Substitutions in a nanobody directed at a Fusarium sambucinum protein

The target is a protein, or possibly one domain of it, listed as "Chromosome 4, complete genome" from the Fusarium sambucinum species complex.

Target sequence: MYTAPGILTLTGSNRMTLTFIIDDVHFTLTGNINPAMPPFKANQVILTYNNVHELSSTVSFEGQIGPNNFKLNLENGVTAEGYLDFPISPASRISGSGTWSQN

Starting nanobody, numbered sequentially along the chain: EVQLVESGGGVVQPGGSLRLSCAASGFPSPPFLMYWYRQAAGIERELIASINSDGRPLYVDSVKGRFTISRDNSENTMYLQMNSLRAEDTGLYYCAAMSWSTVRDRPKLYWGQGTLVTVSS

In silico complex, binder last:
């Protein structure tokens, strides 16, 4: 089991981007959430994964956002969790899908 | 030139304590996010704690309750207080910082050289 640092942003009402750094490579998950939420950021995120190959292709996820933290669970067992930069109330249960890319 | 310098490593008995320091210099502005990593022999480096500019810590489960990350913005220095040390805490401890430059630049991790912690009787 490995961990990596990252950030999470939600722009507009539903566009989510997670970026993680592993061995100087940026692994980015870009996708959409439902239901829509106000924009938010989390600059202090920990990704937990077992194999770097899990950070590829299109995946679905579910999670909870707010009031002070968030947790996302990807269908393949990868998780991302951290603190929101600013609280969001009430907490929202979300789901979605996204696609990994590397830089 | 960006520089991160760790210190405070050493040999300590099980149950003992150590306090690590990481002095940061050469950043255009104080790093927003700083991290402690550790690396045991034969294992990849693992992130164990992070701290933001406001001093908000985040820990992985293996060190919660035993380790405390902190920072002193006036000295541009980050600390790791390690208590109740165990043999499995032996390893090379690295400081890292995430830097942002321009809108077009991606964030990058900068690394120190590491400081060795050995927990043995």
């Amino acid at each position: 089991m490995y961990t990596a640092p990252g950030i999470l942003t939600l722009t507009g009402s539903n566009r989510m981007t997670l970026t993680f750094i592993i061995d100087d490579v940026h692994f980015t998950l870009t996708g959409n959430i439902n239901p829509a939420m106000p924009p938010f950021k989390a600059n202090q995120v920990i990704l937990t994964y077992n194999n770097v190959h899990e950070l590829s292709s299109t995946v679905s996820f579910e999670g909870q956002i707010g009031p002070n933290n968030f947790k996302l669970n990807l269908e393949n067992g990868v998780t991302a969790e951290g603190y929101l930069d600013f609280p969001i109330s009430p907490a929202s249960r979300i789901s979605g899908s996204g696609t990994w890319s590397q830089n | 030139e960006v520089q991160l310098v760790e210190s405070g490593g050493g040999v300590v008995q099980p149950g003992g304590s150590l306090r690590l320091s990481c002095a940061a210099s050469g950043f255009p502005s104080p790093p927003f996010l700083m991290y402690w990593y550790r690396q045991a022999a034969g294992i990849e480096r693992e992130l164990i704690a992070s701290i933001n500019s406001d001093g908000r810590p985040l820990y992985v489960d293996s060190v919660k309750g035993r380790f405390t990350i902190s920072r002193d913005n006036s000295e541009n220095t980050m600390y790791l207080q390690m208590n109740s040390l165990r043999a499995e805490d032996t390893g090379l401890y690295y400081c890292a910082a995430m830097s942002w430059s321009t809108v077009r630049d991606r964030p990058k991790l900068y690394w120190g050289q590491g400081t060795l912690v050995t927990v043995s009787s």

All structures and binding outcomes described here are computed predictions, not measurements.

The first variant combines P57A and L58F in CDR2, and its interaction with the target is predicted to be strongly disfavoured. In the starting design, Leu58 rests against target Gln44, Ile46 and Tyr83, while Pro57 only grazes Gln44 and Tyr83. The variant cannot be placed reliably on the target, so there are no new contacts to explain the loss. The starting design remains the current lead.

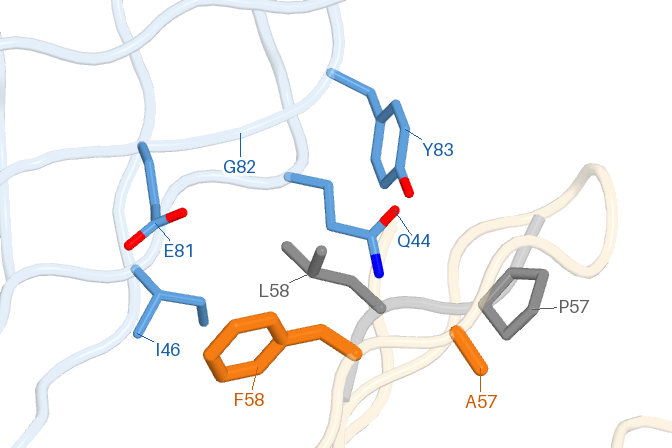
L58F and P57A near target Gln44, Ile46 and Tyr83, with old side chains in gray, new ones in orange and target residues in blue. Only one of the repeated predictions is pictured each time, with dashes for its possible hydrogen bonds; a bond that most other predictions lack is treated as absent in the text.

With L58W alone, the modelled hold on the target is neither firmer nor looser than that of the current lead. Tryptophan keeps the contact with target Ile46 and trades Gln44 and Tyr83 for Thr3. Binder Asn52 gains contact with target Gln44, but binder Leu47 loses its backbone hydrogen bond to Thr3 and its packing against Ile46. The gains and losses may cancel, and the substitution is not kept.

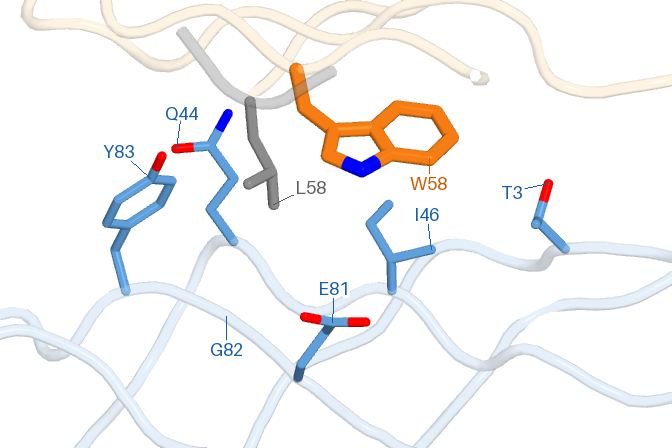
L58W near target Thr3, Gln44, Ile46 and Tyr83.

After L33Q and P57A, predicted affinity is improved. In CDR1, Gln33 lies against target Asn43 and Gln44 as leucine did, and its amide adds a hydrogen bond to the Asn43 backbone. Binder Phe32 also gains contact with target Ile7, while Ala57 is as peripheral as the proline it replaces. The new hydrogen bond is a plausible cause, although neither substitution is tested alone. Both are carried forward.

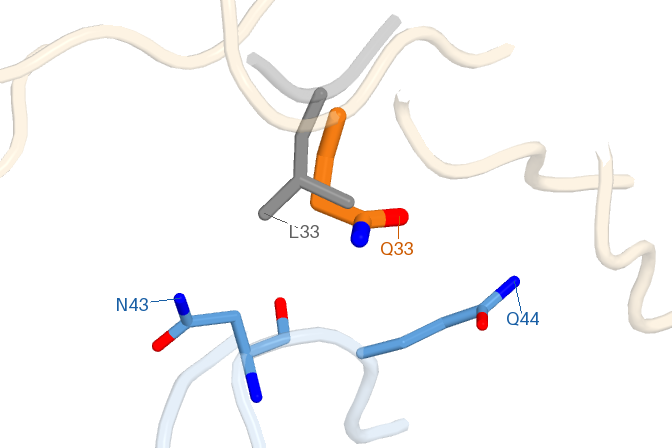
L33Q beside target Asn43 and Gln44.

L58W, now made on this new lead, is expected to bind far more loosely. The leucine contacts with target Gln44, Ile46 and Tyr83 give way to no dependable binding arrangement. The same substitution is neutral in the starting design, so tolerance for a large ring here appears to depend on the residues at binder positions 33 and 57. Leu58 is retained.

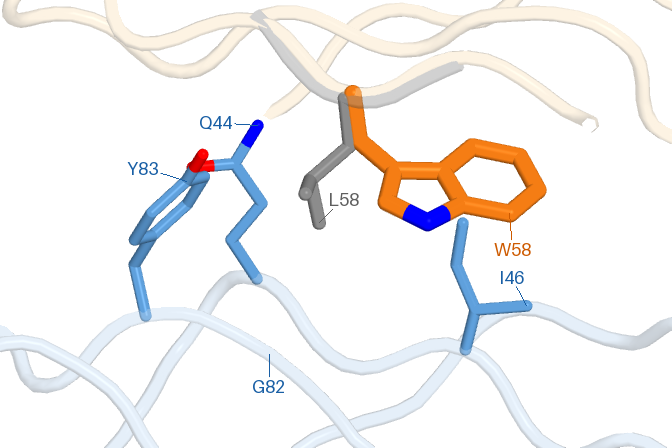
L58W laid onto the earlier design's pose, near target Gln44, Ile46 and Tyr83.

The form carrying F32L and L58R is predicted to perform far worse than the current lead, and its position on the target is uncertain. It removes the aromatic ring that meets target Ile7 and Asn43, and introduces a charge where leucine meets Gln44, Ile46 and Tyr83. Either change could cost hydrophobic packing, and neither is adopted.

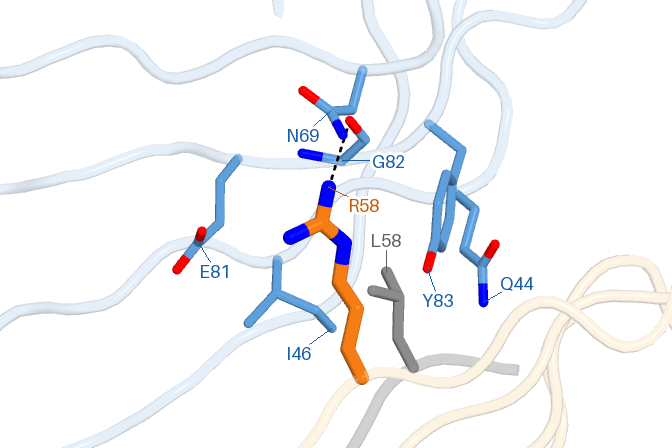
L58R near target Gln44, Ile46, Glu81 and Tyr83.

Under S99T, the computed interaction with the target is essentially unaffected. Neither serine nor threonine makes a lasting target contact from this CDR3 position, so the added methyl group probably has nothing to engage. The current lead keeps Ser99.

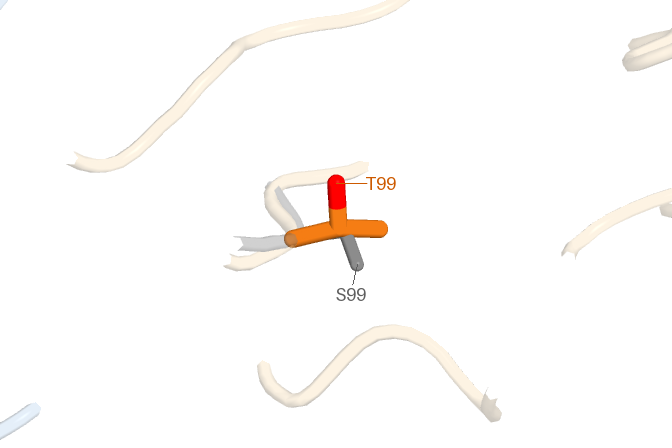
S99T, with no target residue close enough to be drawn.

Judged against the current lead, the F32I variant has a looser predicted hold. Phe32 spans target Ile7 and Asn43, whereas isoleucine reaches only Asn43, and binder Pro107 also loses contact with Ile7. Hydrophobic character alone seems insufficient here, and the reach of the ring probably matters for covering Ile7. Phe32 stays.

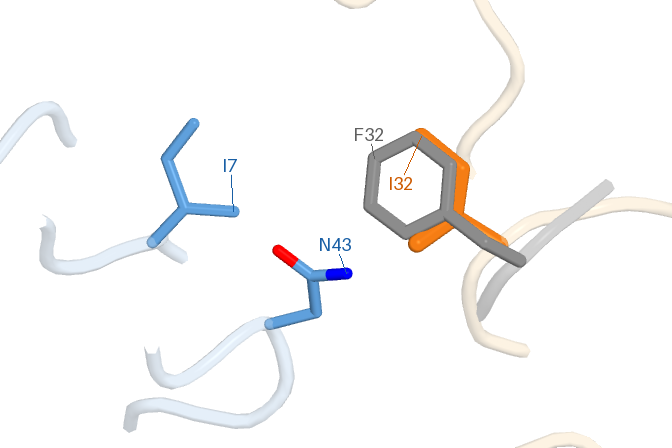
F32I beside target Ile7 and Asn43.

Predicted affinity after Y35V is greatly improved. Tyr35 in CDR1 presses against target Pro5, which the smaller valine only brushes. Elsewhere, binder Gln33 gains a hydrogen bond to the backbone of target Gly6, and binder Leu47 and Ser50 gain packing against target Thr3 and Ile46, respectively. Binder Glu44 no longer sits close to the like charge of target Asp23. In exchange, binder Gln33 and Tyr37 give up packing against target Asn43 and Pro5, respectively. Removing the bulky ring may let the surrounding surfaces fit together better. This variant becomes the current lead.

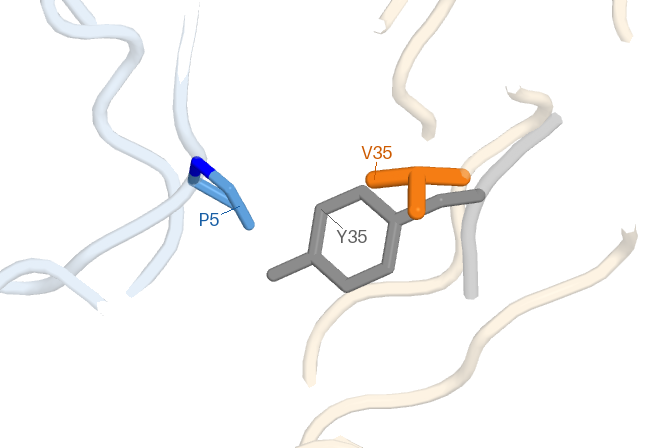
Y35V beside target Pro5.

R106N is predicted to be about indistinguishable from the current lead. Arg106 in CDR3 lies against target His26 and hydrogen bonds to it, while the shorter asparagine scarcely reaches it. Losing these contacts at no evident cost suggests that they contribute little. The substitution is not carried forward.

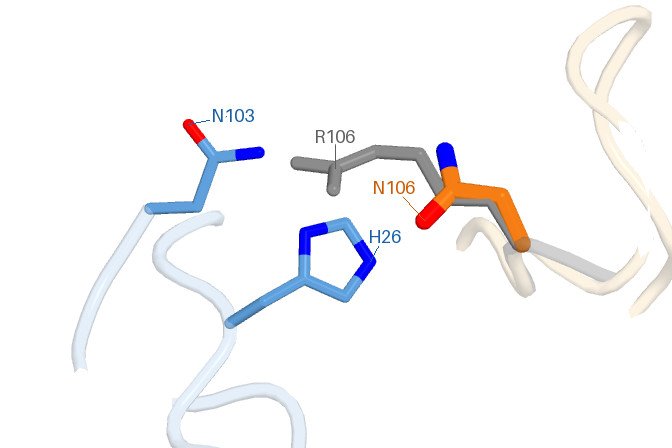
R106N near target His26 and Asn103.

Against the target, the S50L form is computed to perform worse than the current lead. Ser50 in CDR2 hydrogen bonds to target Gln44 through both backbone and side chain, and touches Ile46. Leucine keeps the backbone bond and contacts both residues, but has no hydroxyl to offer. Binder Gln33 and Asn52 also lose their hydrogen bonds to target Gly6 and Gln44, and binder Met98 loses contact with Gly6, although binder Leu47 gains target Ala4. The larger side chain probably disturbs a closely fitted polar network, and Ser50 is retained.

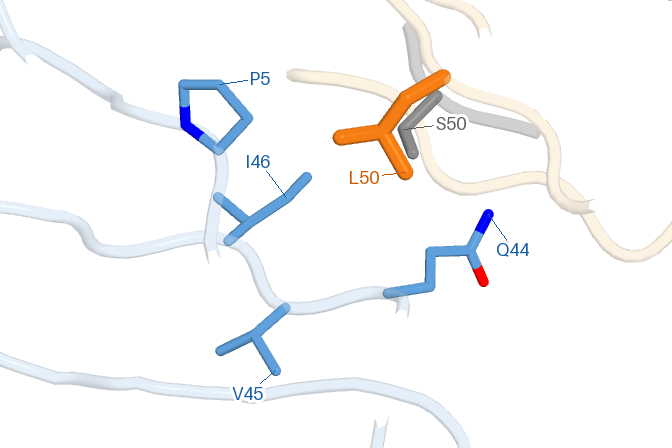
S50L among target Pro5, Gln44, Val45 and Ile46.

With F32N and R56Q together, the modelled interaction is strongly disfavoured. Asn32 keeps contact with target Asn43 but loses Ile7, as isoleucine does. Gln56 preserves the backbone bond to target Gln44 and the packing against Tyr83, but lacks the hydrogen bond that arginine makes to the Leu84 backbone. Both losses may contribute, and the pair is discarded.

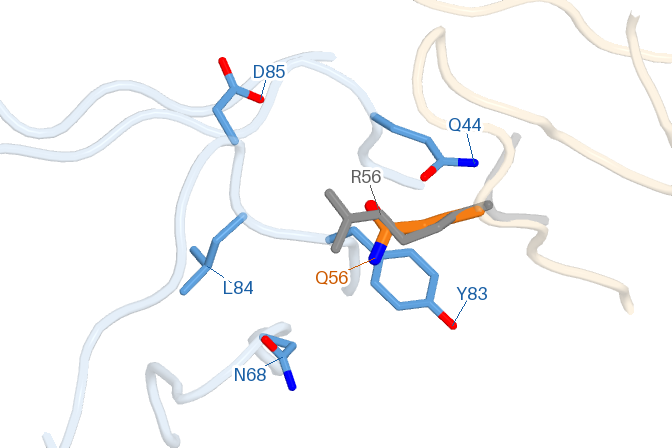
R56Q near target Gln44, Asn68, Tyr83 and Leu84.

The variant with I51T and P107S has a looser expected hold than the current lead. Binder position 51 only skims target Gln44 with either residue. Pro107 in CDR3, however, nestles against target Ile7, Thr19, Ile21 and His26, and serine retains only the backbone bond to His26. Loss of this largely nonpolar packing is the likelier cause, and a new backbone bond from binder Ala57 to target Tyr83 does not make up for it. Neither substitution is kept.

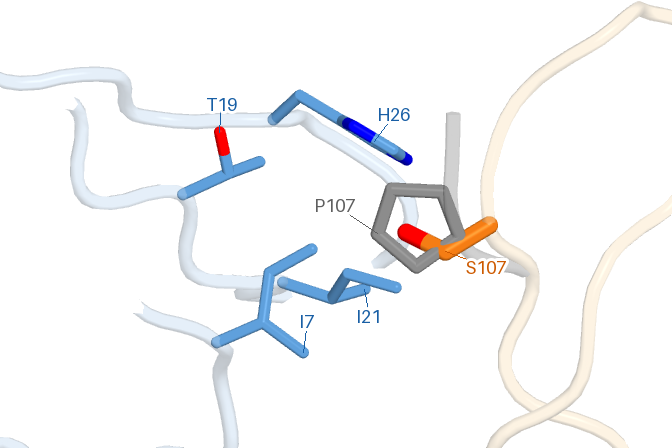
P107S against target Ile7, Thr19, Ile21 and His26.

After P107L and L109I, computed affinity is greatly reduced. Leu107 still meets target Ile7, Thr19 and Ile21 and keeps the backbone bond to His26, but no longer packs against that histidine. Ile109 holds target Ile21 while losing the contact that Leu109 makes with Pro5. Binder Ala57 again gains its bond to target Tyr83. These modest changes do not fully explain so large a drop. The current lead is unchanged.

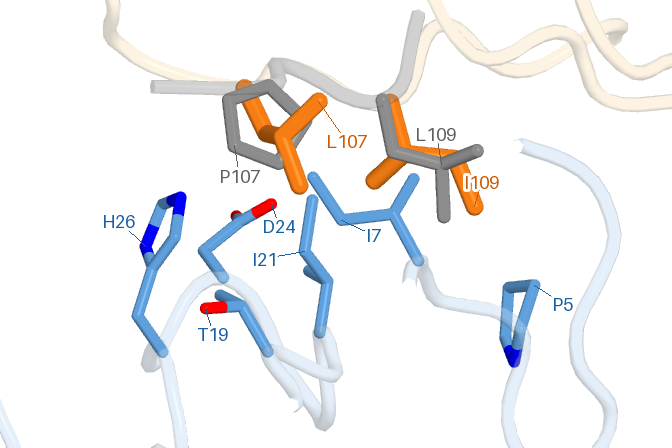
P107L and L109I near target Pro5, Ile7, Thr19, Ile21 and His26.

M98H is flagged by the prediction as probably far looser than the current lead. Met98 in CDR3 lies across target Pro5, Gly6 and Ile21, and the histidine variant yields no reliable complex. A rigid, polar ring is presumably a poor replacement for a flexible, nonpolar chain on this surface. Met98 stays.

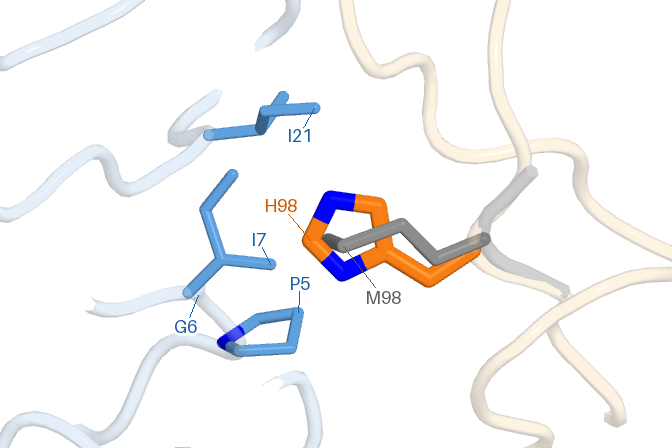
M98H near target Pro5, Gly6, Ile7 and Ile21.

The form with N52G and R106V is predicted to perform better than the current lead. Asn52 touches target Gln44 and hydrogen bonds to it through its side chain, whereas Gly52 bonds to it through the backbone. Val106 largely gives up target His26, and binder Ala57 gains the backbone bond to target Tyr83. Since leaving His26 is neutral in R106N, a better CDR2 backbone fit is a reasonable explanation, but a contribution from valine cannot be excluded. Both substitutions enter the current lead.

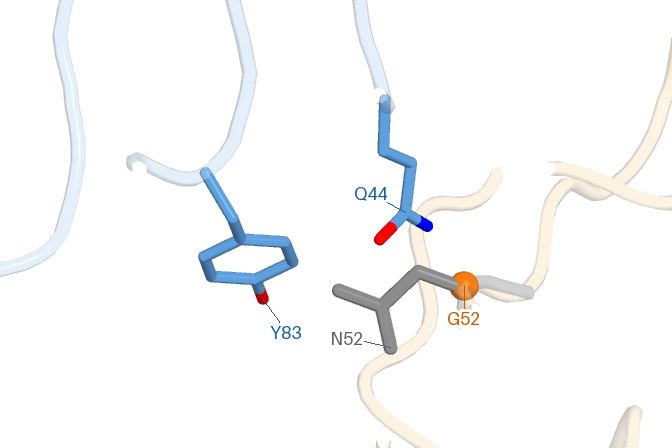
N52G near target Gln44 and Tyr83.

Under S50M and M98V, interaction with the target is expected to be disfavoured. Met50 spreads over target Pro5, Gln44, Val45 and Ile46, but forfeits the hydrogen bonds that serine makes to Gln44. Val98 loses target Pro5 and Gly6 and hardly reaches Ile21, while binder Leu109 also loses Pro5. Broader packing at position 50 apparently does not offset these combined losses, and the variant is set aside.

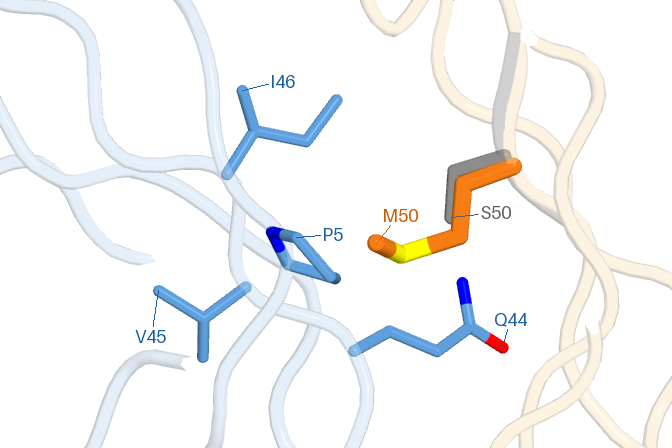
S50M among target Pro5, Gln44, Val45 and Ile46.

Compared with the current lead, the variant with F32N and A57V has a looser modelled hold. Asn32 again misses target Ile7, while Val57 preserves the backbone bond to Tyr83. Target Gln44 loses its backbone bond with binder Ser50 and its contact with binder Leu58, although binder Trp111 gains a hydrogen bond to target Asp24. The result is consistent with a need to cover Ile7, without isolating that effect. Neither substitution is adopted.

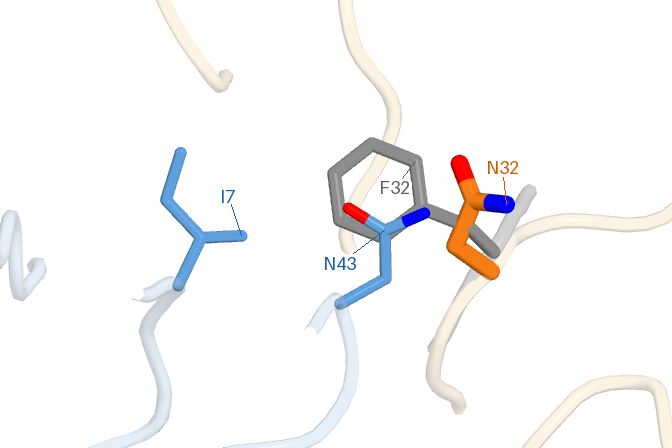
F32N beside target Ile7 and Asn43.

Predicted affinity after P107V and L109W is sharply reduced. Val107 only grazes target Ile7 and His26, losing the packing and backbone bond of proline. Trp109, despite its size, keeps target Ile21 but not Pro5. Binder Trp100 and Ser50 also lose packing against target Ile7 and Ile46, respectively. This part of CDR3 seems to depend on shape as well as hydrophobicity, and the current lead stands.

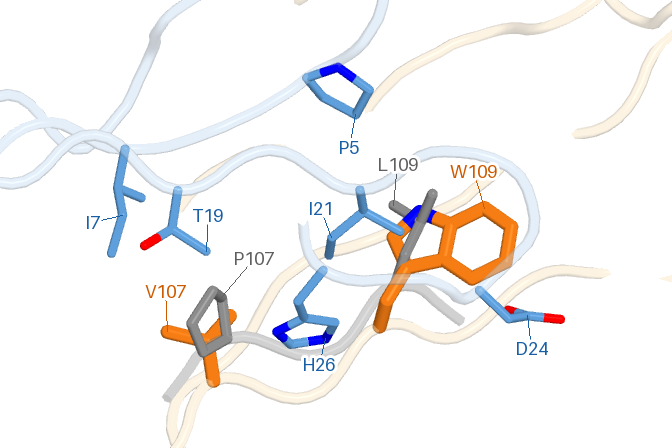
P107V and L109W near target Pro5, Ile7, Ile21 and His26.

R56M with A57V is expected to bind far more loosely than the current lead. Arg56 makes a backbone bond to target Gln44, lies against Tyr83 and hydrogen bonds to the backbones of Asn68 and Leu84. In the variant the nanobody shifts, leaving Met56 against target Pro87 and Val57 without the bond to Tyr83 or any stable partner. Binder Leu47 loses packing against target Thr3, and binder Ser50 loses its backbone bond to Gln44 and its contact with Ile46. Val57 keeps its bond when paired with F32N, so loss of the arginine's hydrogen-bonding tip is the more likely trigger. The pair is not kept.

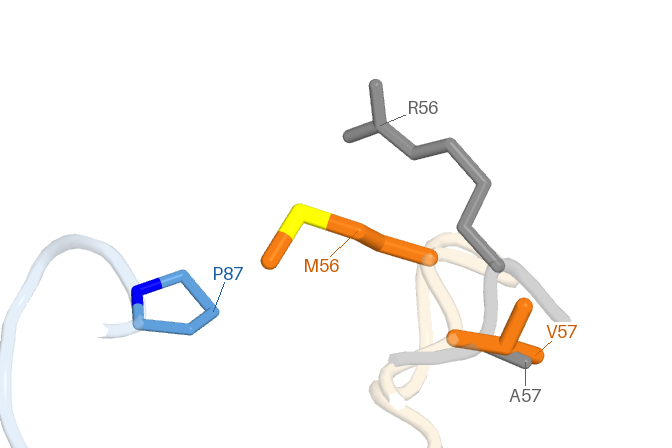
R56M and A57V near target Pro87, with the old binder laid onto the new pose.

The best design overall carries L33Q, Y35V, N52G, P57A and R106V. It is predicted to bind far better than the starting nanobody, and its interface is modelled with confidence.

Final sequence: EVQLVESGGGVVQPGGSLRLSCAASGFPSPPFQMVWYRQAAGIERELIASIGSDGRALYVDSVKGRFTISRDNSENTMYLQMNSLRAEDTGLYYCAAMSWSTVRDVPKLYWGQGTLVTVSS

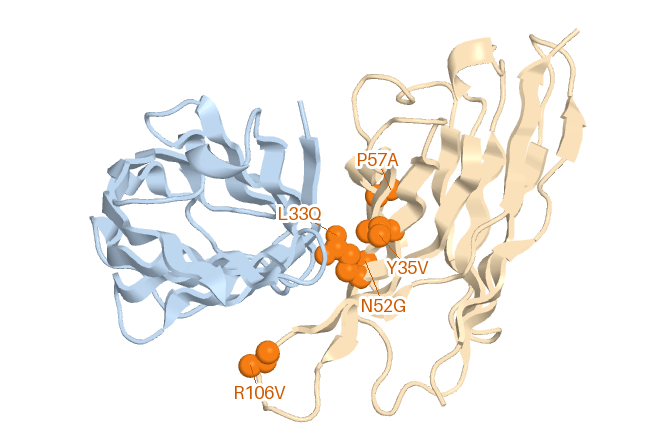
The whole final complex, with the target in pale blue, the binder in pale orange and side chains that differ from the start as orange spheres.

The predictions favour a binder that engages two neighbouring surfaces of this target. Around target Gln44, Ile46 and Tyr83, CDR2 supplies backbone hydrogen bonds from positions 50, 52, 56 and 57. The preferred side chains are a small hydroxyl at 50, arginine at 56 and leucine at 58, with glycine at 52 and alanine at 57 each arriving as part of a beneficial pair. Framework Leu47 extends this contact to target Thr3 and Pro5. Around target Pro5, Gly6, Ile7 and Ile21, the predictions favour closely fitted nonpolar residues: an aromatic ring at binder position 32, flexible Met98, Trp100, compact Pro107 and Leu109. Between the two surfaces, they favour an amide at 33 that can bond to the target backbone and a small hydrophobic residue at 35.

Binder positions 99 and 106 appear tolerant of the substitutions tried. The predictions argue against bulk at 35 or 50, a large ring at 58 once Gln33 and Ala57 are present, and loss of the ring at 32. They also disfavour every variant that replaces Arg56, Met98, Pro107 or Leu109 or puts a charge at 58, although most of that evidence comes from paired substitutions.